# A nanobody at the strand and helix of HypA

The surface this nanobody covers on HypA, a hydrogenase maturation factor from Pseudomonadota, centers on a β-strand and a neighboring helix. The strand offers backbone hydrogen bonds, and the side chains around it mix greasy and charged groups. Every structure and binding effect here is a computed estimate, untested by experiment.

Target sequence: MHELSLAGGILQLLEDAARRERFARVTLLRLEAGKLCGVEVRALRFALEAIASGTCLEGACIEIEEPEGQAWCLQCNAAVALAERGAPCSGCGGYRLQPTAGTELRVMDMLVEDHWCPE

Starting binder: QVQLQESGGGLVQPGSSLRLSCAASGFNFEDYSMHWVRQAPGKGPEWVSSISGNGGTTNYATSVKGRFSISRDNPSKTLYLQMNSLRPEDSAVYYCAAALYIEGDQSHLLLKYRGQGTQVTVSS

Computed backbone of the complex, before any changes:
């Protein structure tokens, strides 16, 4: 898993946003890392905290939501819950599954301070 | 000049209800999703709830779902949070925030707040 590289990409997004929207600090960063996205959440959090010093992310609270996975089971011809990639269908025990939800790593939103509109 | 002013907090007993208000001015209120964020002493901010600009979509943190209800009145440019079945862990300063998309067509939202917040204290 390359969570440090993912953290670097997220930080670049935040630093770019800080320049465009003219804010200096993120106080809350909310991420979505679905159960099926292939990201180890503890490692991602550690990587983000490790690279935050001296950036707009320094000192921010990081909330990571982990939406449940869903997949279409081709054998059951139905949507089923899927706890992780590689797990069998909860209905039939088979592996003919197409993930449909819980597959994304994304920034949901962020709370910033001090620079909504310069006066 | 953008302004957000929270009100409606107070000291209440567990199980009580409160209704918070956020008066907004200086921007097209109906164009923005609005959010409630809370911060307890010694802790970082915690997102609580959001509502879309037209009021059609609401979302809640798991810790408050089923107990809190967000609403807005666009003509009066006012955001509300109805808080029922309050618990001691709901004690915090509550802030409202307006959200913007980052880079136009992206789904990322930038939450900005400028109010002083309103204190909610739930104690037995």
């Amino acid at each position: 898993m390359h969570e440090l590289s993912l953290a670097g990409g997220i930080l670049q997004l935040l630093e770019d946003a800080a320049r465009r929207e003219r804010f200096a600090r993120v106080t809350l960063l909310r991420l979505e890392a679905g159960k099926l996205c292939g990201v180890e959440v503890r490692a991602l959090r550690f990587a983000l905290e490790a690279i935050a010093s001296g950036t707009c992310l320094e000192g921010a609270c990081i909330e990571i939501e982990e939406p449940e996975g869903q997949a279409w089971c081709l054998q059951c011809n139905a949507a089923v819950a899927l706890a992780e990639r590689g797990a069998p269908c909860s209905g039939c025990g088979g592996y003919r599954l197409q993930p449909t939800a819980g597959t994304e790593l994304r920034v949901m939103d962020m709370l910033v301070e001090d620079h909504w509109c310069p006066e | 000049q953008v302004q957000l002013q929270e009100s409606g907090g107070g000291l209440v007993q567990p199980g009580s209800s409160l209704r918070l208000s956020c008066a907004a001015s200086g921007f097209n209120f109906e164009d923005y999703s609005m959010h409630w964020v809370r911060q307890a002493p010694g802790k970082g901010p915690e997102w609580v709830s959001s509502i879309s600009g037209n009021g059609g979509t609401t979302n809640y943190a798991t810790s408050v779902k089923g107990r809190f209800s967000i609403s807005r009145d666009n003509p009066s440019k006012t955001l509300y949070l109805q808080m029922n079945s309050l618990r001691p862990e709901d004690s915090a300063v509550y802030y409202c925030a307006a959200a913007l998309y980052i880079e136009g067509d992206q789904s990322h939202l930038l939450l900005k707040y400028r109010g002083q917040g309103t204190q909610v204290t739930v104690s037995s």

Numbering runs sequentially along each chain, with no antibody scheme. Each mutant is built on and compared with the baseline, the best design so far.

## CDR3 along the target strand

Problem: In the binder's CDR3 loop, Leu109 and Leu111 hydrogen-bond, backbone to backbone, with target Met108, Met110 and Val112. Both touch target Asp109, and the latter also meets target Met110 and Leu111. What is the predicted impact of Leu109→Trp + Leu111→Phe on binding strength?

Solution: Predicted strength decreases sharply, and the binder cannot be reliably placed. Larger rings may crowd the paired backbones, but we cannot divide the blame between the swaps.

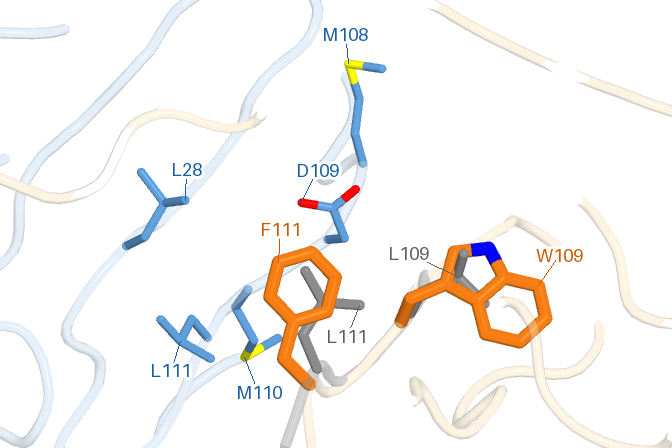
Leu109→Trp + Leu111→Phe near target Met108, Asp109, Met110 and Leu111, with old side chains gray, new ones orange and target residues blue. These views use one predicted model apiece and draw its polar contacts as dashes; the text follows the consensus of the predictions, so the two can differ.

Problem: Binder Lys112 rests against target Val112. After Lys112→Tyr, does predicted binding go down?

Solution: Yes, a long way, and no dependable bound arrangement emerges. Perhaps a rigid ring cannot replace lysine's flexible, positively charged chain.

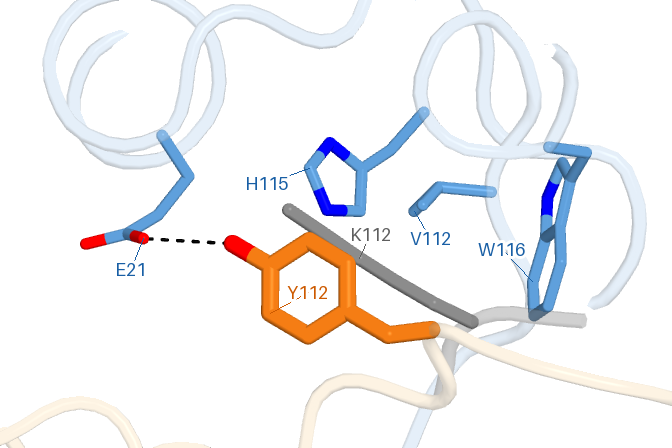
Lys112→Tyr with target Glu21, Val112, His115 and Trp116.

Problem: Return to binder Leu111, lying against target Asp109, Met110 and Leu111. How does Leu111→Val affect the computed favorability of binding?

Solution: It goes down steeply, leaving the binder's position uncertain. Valine is hydrophobic too, so leucine's longer reach or its shape probably matters.

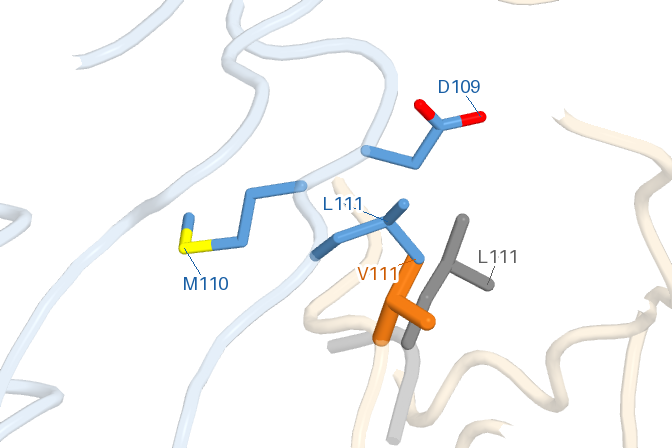
Leu111→Val beside target Asp109, Met110 and Leu111.

Problem: Binder Ala97 has no lasting target contact, while Lys112 touches target Val112. Would Ala97→Val + Lys112→Asp hurt the modeled grip?

Solution: Yes, it is predicted to weaken greatly, with no trustworthy complex to inspect. Reversing lysine's charge is a plausible cause, though the valine could also disturb the binder itself.

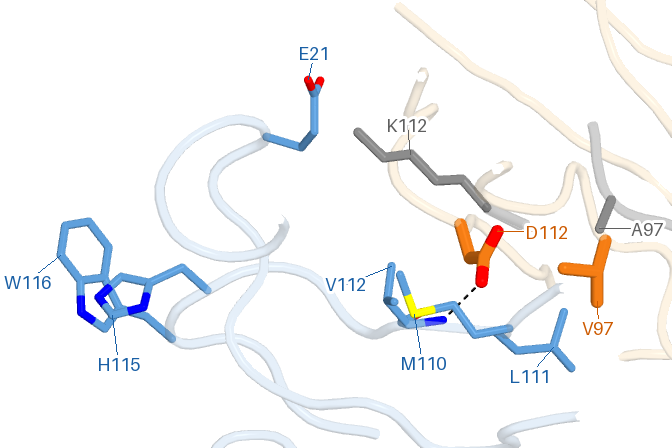
Ala97→Val + Lys112→Asp with target Glu21, Val112, His115 and Trp116.

Problem: Binder Glu103 makes no consistent target contact, whereas binder Leu111 sits on the target strand. Is Glu103→Met + Leu111→Phe positive, negative or null for predicted affinity?

Solution: Strongly negative, most likely, and the docking is unresolved. Phenylalanine at binder position 111 is again a suspect, but neither mutant carrying it tests it alone.

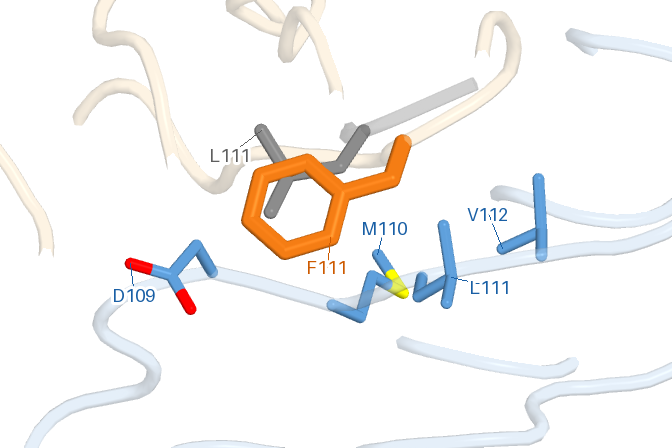
Leu111→Phe among target Asp109, Met110, Leu111 and Val112.

Problem: Binder Lys112 and Tyr113 lean on target Val112 and Leu111, respectively. What does Lys112→Tyr + Tyr113→Glu do to modeled binding strength?

Solution: It decreases greatly, and the model settles on no clear placement. The first swap is already damaging alone, and the added glutamate fails to rescue it.

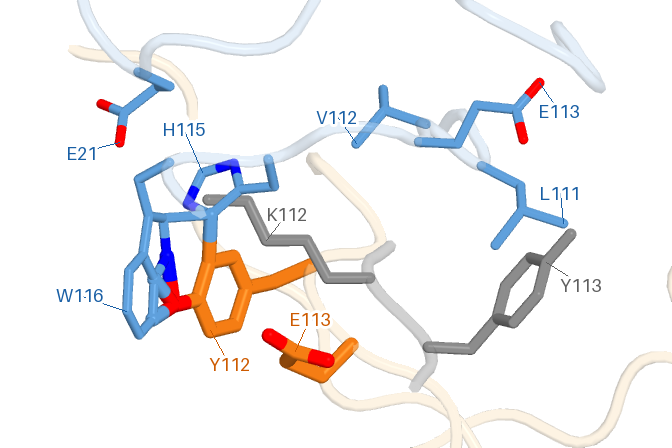
Lys112→Tyr + Tyr113→Glu near target Leu111, Val112, Glu113 and Trp116.

Problem: Binder Leu110 nestles among target Glu21, Phe23, Met110 and Val112, while binder Leu111 pairs with the strand. After Leu110→Ile + Leu111→Lys, is binding expected to fall?

Solution: Yes, and heavily, with no reliable contacts to read. A charge may be unwelcome against target Leu111, although this pair does not isolate the lysine.

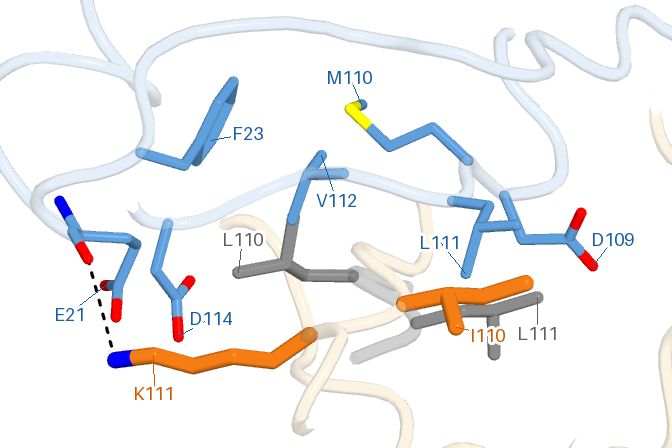
Leu110→Ile + Leu111→Lys with target Glu21, Phe23, Met110, Leu111 and Val112.

Problem: Consider binder Lys112 again, against target Val112. How does computed favorability respond to Lys112→Val?

Solution: It drops sharply, and the bound geometry is in doubt. Since both a small hydrophobic group and an aromatic one fare badly, lysine probably contributes more than nonpolar contact.

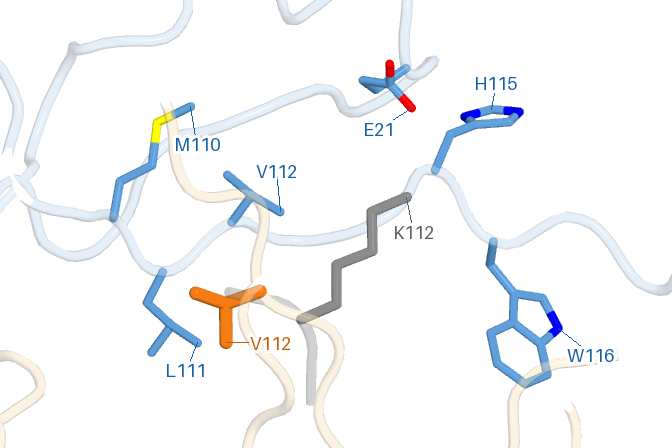
Lys112→Val near target Glu21, Val112, His115 and Trp116.

Problem: Binder Leu109 bonds through its backbone to target Met108 and Met110 and lies against target Asp109. Would Leu109→Asn loosen the predicted grip?

Solution: No, it is predicted to improve greatly, and this mutant becomes the baseline. Asparagine keeps those contacts and adds a hydrogen bond to target Asp109. An amide likely suits that carboxylate better than a greasy side chain, which covers it without offering a partner.

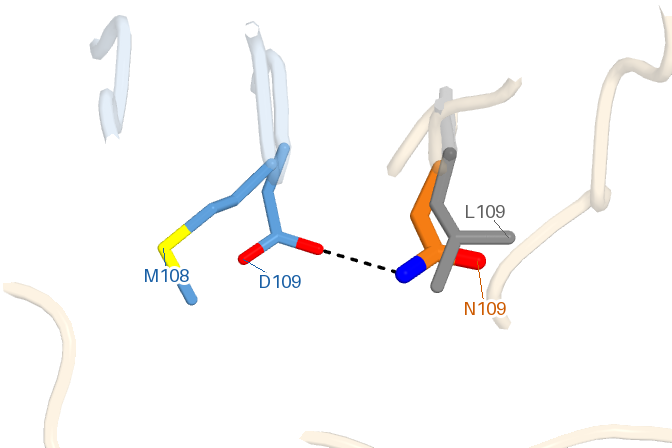
Leu109→Asn beside target Met108 and Asp109.

Problem: In this baseline, binder Leu111 touches target Asp109 and Leu111 and keeps its backbone pairing. How would you rate Leu111→Thr for predicted affinity?

Solution: Very negative, most likely, with no convincing placement. Threonine, like valine, is short and branches near the backbone, so it may leave the same space unfilled.

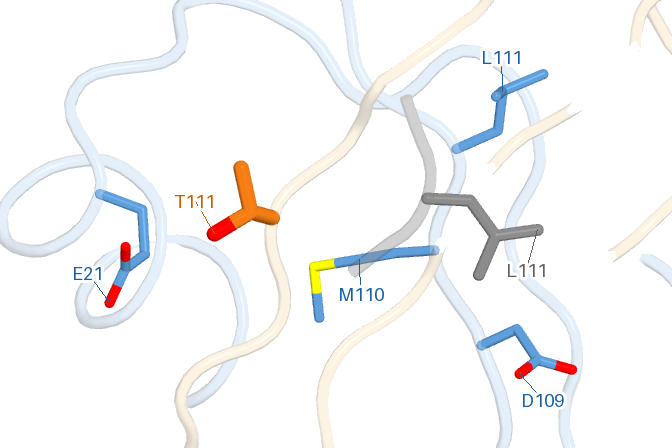
Leu111→Thr, laid onto the earlier design's pose, with target Glu21, Asp109, Met110 and Leu111.

## Where strand meets helix

Problem: Binder His108 contacts target Val107 and Met110. What impact should we predict for His108→Tyr?

Solution: Modeled binding strength increases, and the swap joins the baseline. Tyrosine retains those contacts and reaches the target helix, touching Leu13 and hydrogen-bonding to Arg20. Spanning strand and helix apparently outweighs the loss of a salt bridge between binder Lys112 and target Asp114.

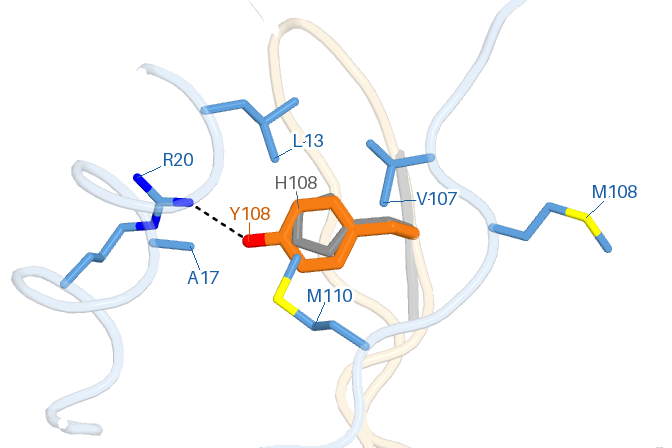
His108→Tyr among target Leu13, Ala17, Arg20, Val107 and Met110.

Problem: Binder Leu110 is surrounded by target Glu21, Phe23, Met110 and Val112. After Leu110→Arg, does computed binding go down?

Solution: Yes, by a wide margin. Arginine keeps those neighbors and even forms a salt bridge with target Glu21. Elsewhere, binder Tyr113 gains contact with target Leu111, while binder Lys112 loses a hydrogen bond to the target Glu21 backbone. Putting a charge in this largely greasy patch may cost more than the bridge repays.

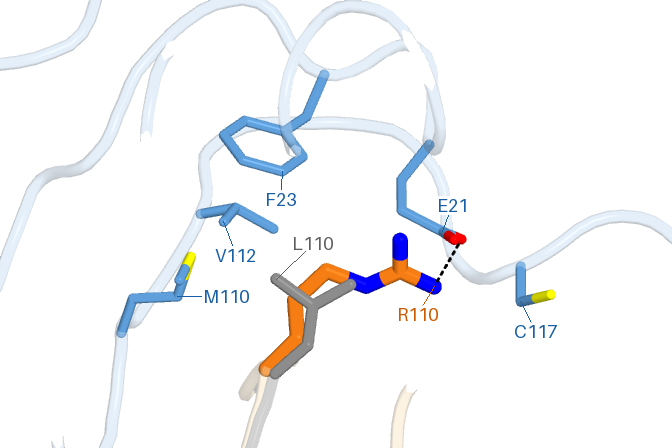
Leu110→Arg with target Glu21, Phe23, Met110 and Val112.

Problem: Binder Ser107 only grazes target Val107. How is the predicted favorability of binding affected by Ser107→Asn?

Solution: It is essentially unaffected, so the baseline keeps serine. Asparagine brushes target Arg106 and Val107, presumably too lightly to matter.

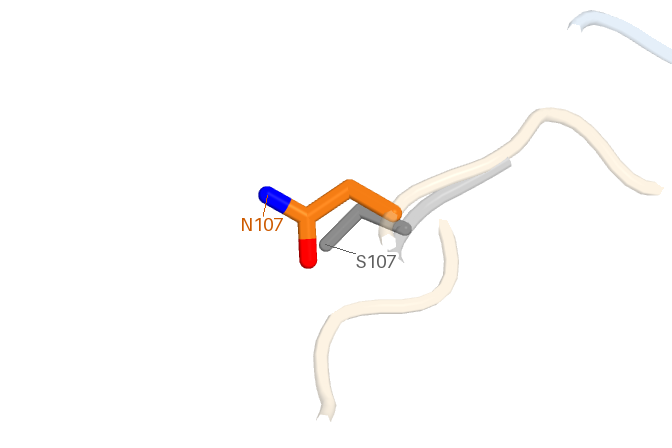
Ser107→Asn, with no target residue close enough to be drawn.

Problem: Binder Leu111 pairs with the strand and touches target Leu111. Binder Lys112 meets target Val112 and hydrogen-bonds to the backbone of target Glu21. Would Leu111→Arg + Lys112→Thr hurt the modeled hold?

Solution: Yes, it is expected to weaken severely, and the binder has no well-defined seat. Either swap could be responsible, since both positions are sensitive to single changes.

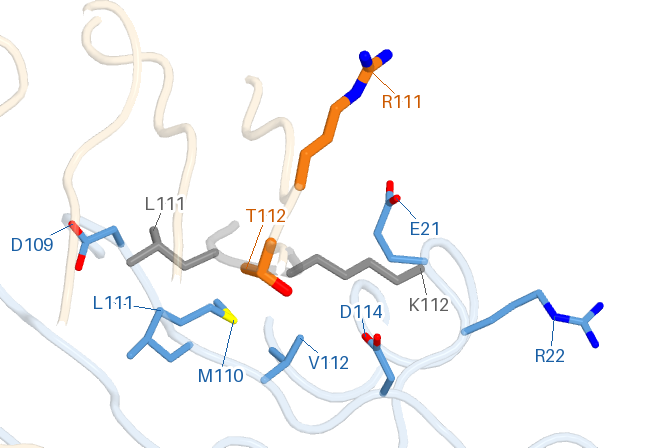
Leu111→Arg + Lys112→Thr near target Glu21, Asp109, Leu111, Val112 and Asp114.

Problem: Binder Leu100 has no persistent target contact, while Leu110 touches target Glu21, Phe23, Met110 and Val112. Is Leu100→Lys + Leu110→Ile positive, negative or null for predicted affinity?

Solution: Positive, most likely, and both swaps enter the baseline. The new lysine forms a salt bridge with target Glu21, and isoleucine keeps leucine's contacts except target Phe23. Binder Tyr108 gains target Ala17, binder Tyr113 gains target Leu111, and binder Lys112 trades its bond to target Glu21 for a salt bridge with target Asp114. Better charge pairing may explain the gain, but neither swap can be credited alone.

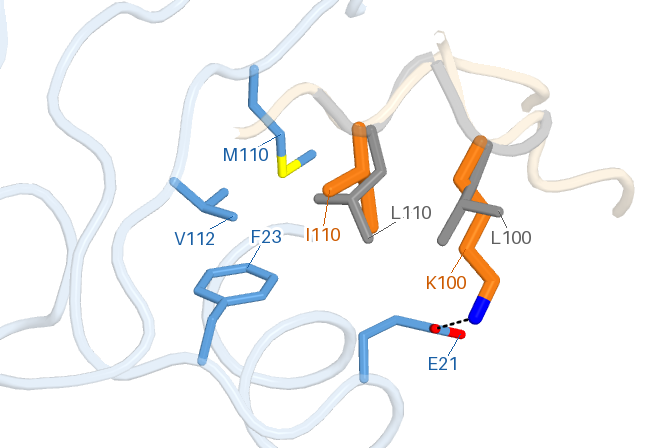
Leu100→Lys + Leu110→Ile with target Glu21, Phe23, Met110 and Val112.

## The flanks of the paired strand

Problem: Binder Asn28, in CDR1, has no regular target partner, and binder Gln106 rests on target Leu13. What is the impact of Asn28→Thr + Gln106→Pro on computed binding strength?

Solution: It decreases. Threonine finds no partner either, and proline still touches target Leu13. Binder Lys112 switches from target Asp114 back to the target Glu21 backbone, binder Tyr113 loses target Leu111, and binder Leu111 gains target Asp109. Proline may restrict the loop's shape, though its effect is not isolated.

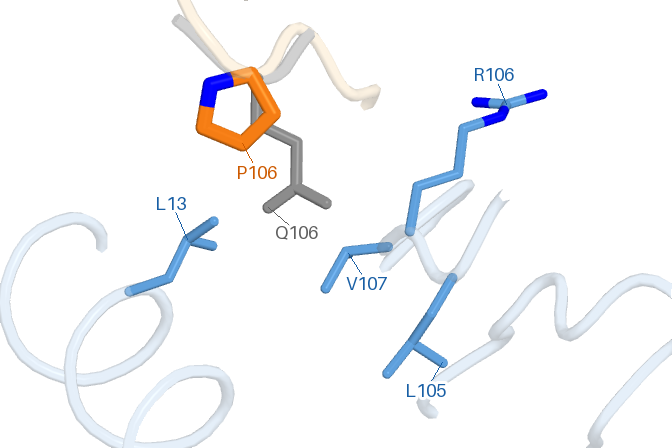
Gln106→Pro near target Leu13, Leu105, Arg106 and Val107.

Problem: Stay with binder Gln106 and its contact with target Leu13. After Gln106→Phe, does predicted binding decline?

Solution: Yes, it declines. The ring still meets target Leu13, while binder Ile102 loses contact with target Glu21 and binder Leu111 gains target Asp109. These contacts do not clearly explain the loss.

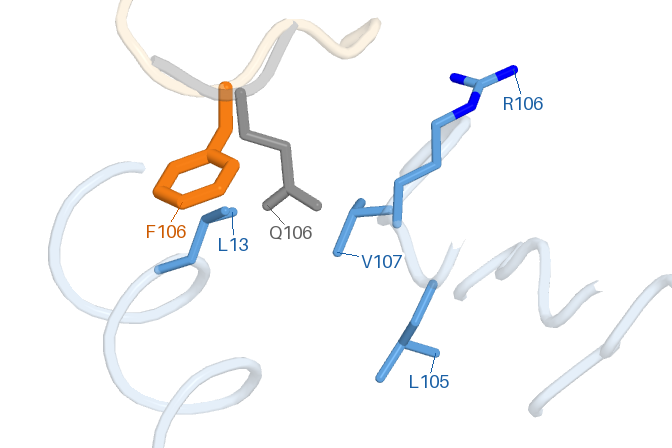
Gln106→Phe near target Leu13, Leu105, Arg106 and Val107.

Problem: Binder Tyr108 touches target Leu13, Ala17, Val107 and Met110 and hydrogen-bonds to target Arg20. Binder Tyr113 lies on target Leu111. How does Tyr108→Asp + Tyr113→Lys affect modeled favorability?

Solution: It goes down. Aspartate merely skims target Leu13, and lysine hardly reaches target Leu111. Binder Asn109 loses its hydrogen bond to target Asp109, and binder Ile102 and Gln106 lose their helix contacts, although binder Ile110 and Leu111 gain some packing. Lost aromatic surface is a likely cause, with each swap's share unknown.

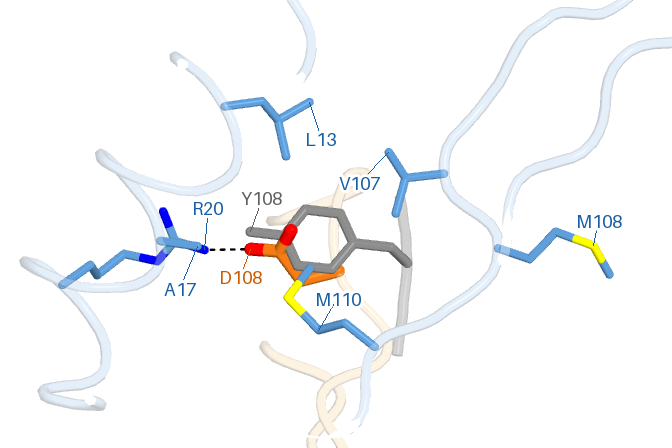
Tyr108→Asp among target Leu13, Ala17, Arg20, Val107 and Met110.

## The whole interface

The best design of the series carries Leu100→Lys + His108→Tyr + Leu109→Asn + Leu110→Ile. It is predicted to bind far better than the start, with a confidently modeled interface.

Final binder: QVQLQESGGGLVQPGSSLRLSCAASGFNFEDYSMHWVRQAPGKGPEWVSSISGNGGTTNYATSVKGRFSISRDNPSKTLYLQMNSLRPEDSAVYYCAAAKYIEGDQSYNILKYRGQGTQVTVSS

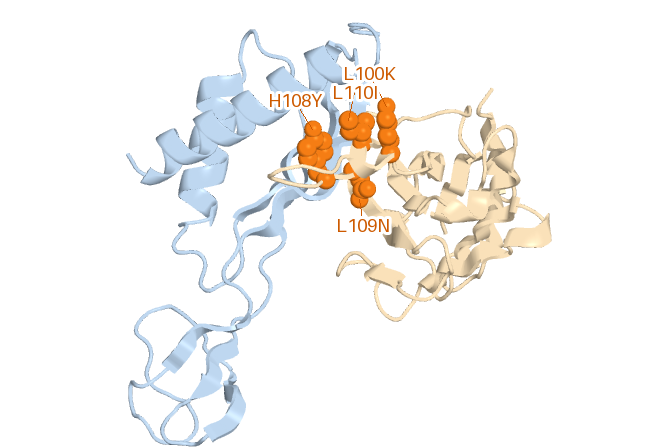
The whole final complex, with the target pale blue, the binder pale orange and side chains that differ from the start as orange spheres.

What, then, does HypA want? The predictions favor a CDR3 that pairs with the target strand through the backbone of binder positions 109 and 111. At 109 they favor asparagine, which can hydrogen-bond to target Asp109, and at 111, leucine. Binder position 108 does best with a tyrosine spanning strand and helix, and 110 with a branched hydrophobic side chain against target Met110 and Val112.

Around this core, the favored design has lysines at 100 and 112 facing target Glu21 and Asp114, and it keeps Gln106 and Tyr113. Its framework adds contacts, with binder Pro45 against target Thr27, Leu28 and Leu111, and binder Trp47 against target Arg30.

On the binder, the predictions argue against shortening Leu111, replacing Lys112, or putting arginine at 110 or phenylalanine at 106. Bulky or charged residues at 111, proline at 106 and removal of the tyrosines at 108 and 113 also look unfavorable, though that evidence comes only from combined swaps.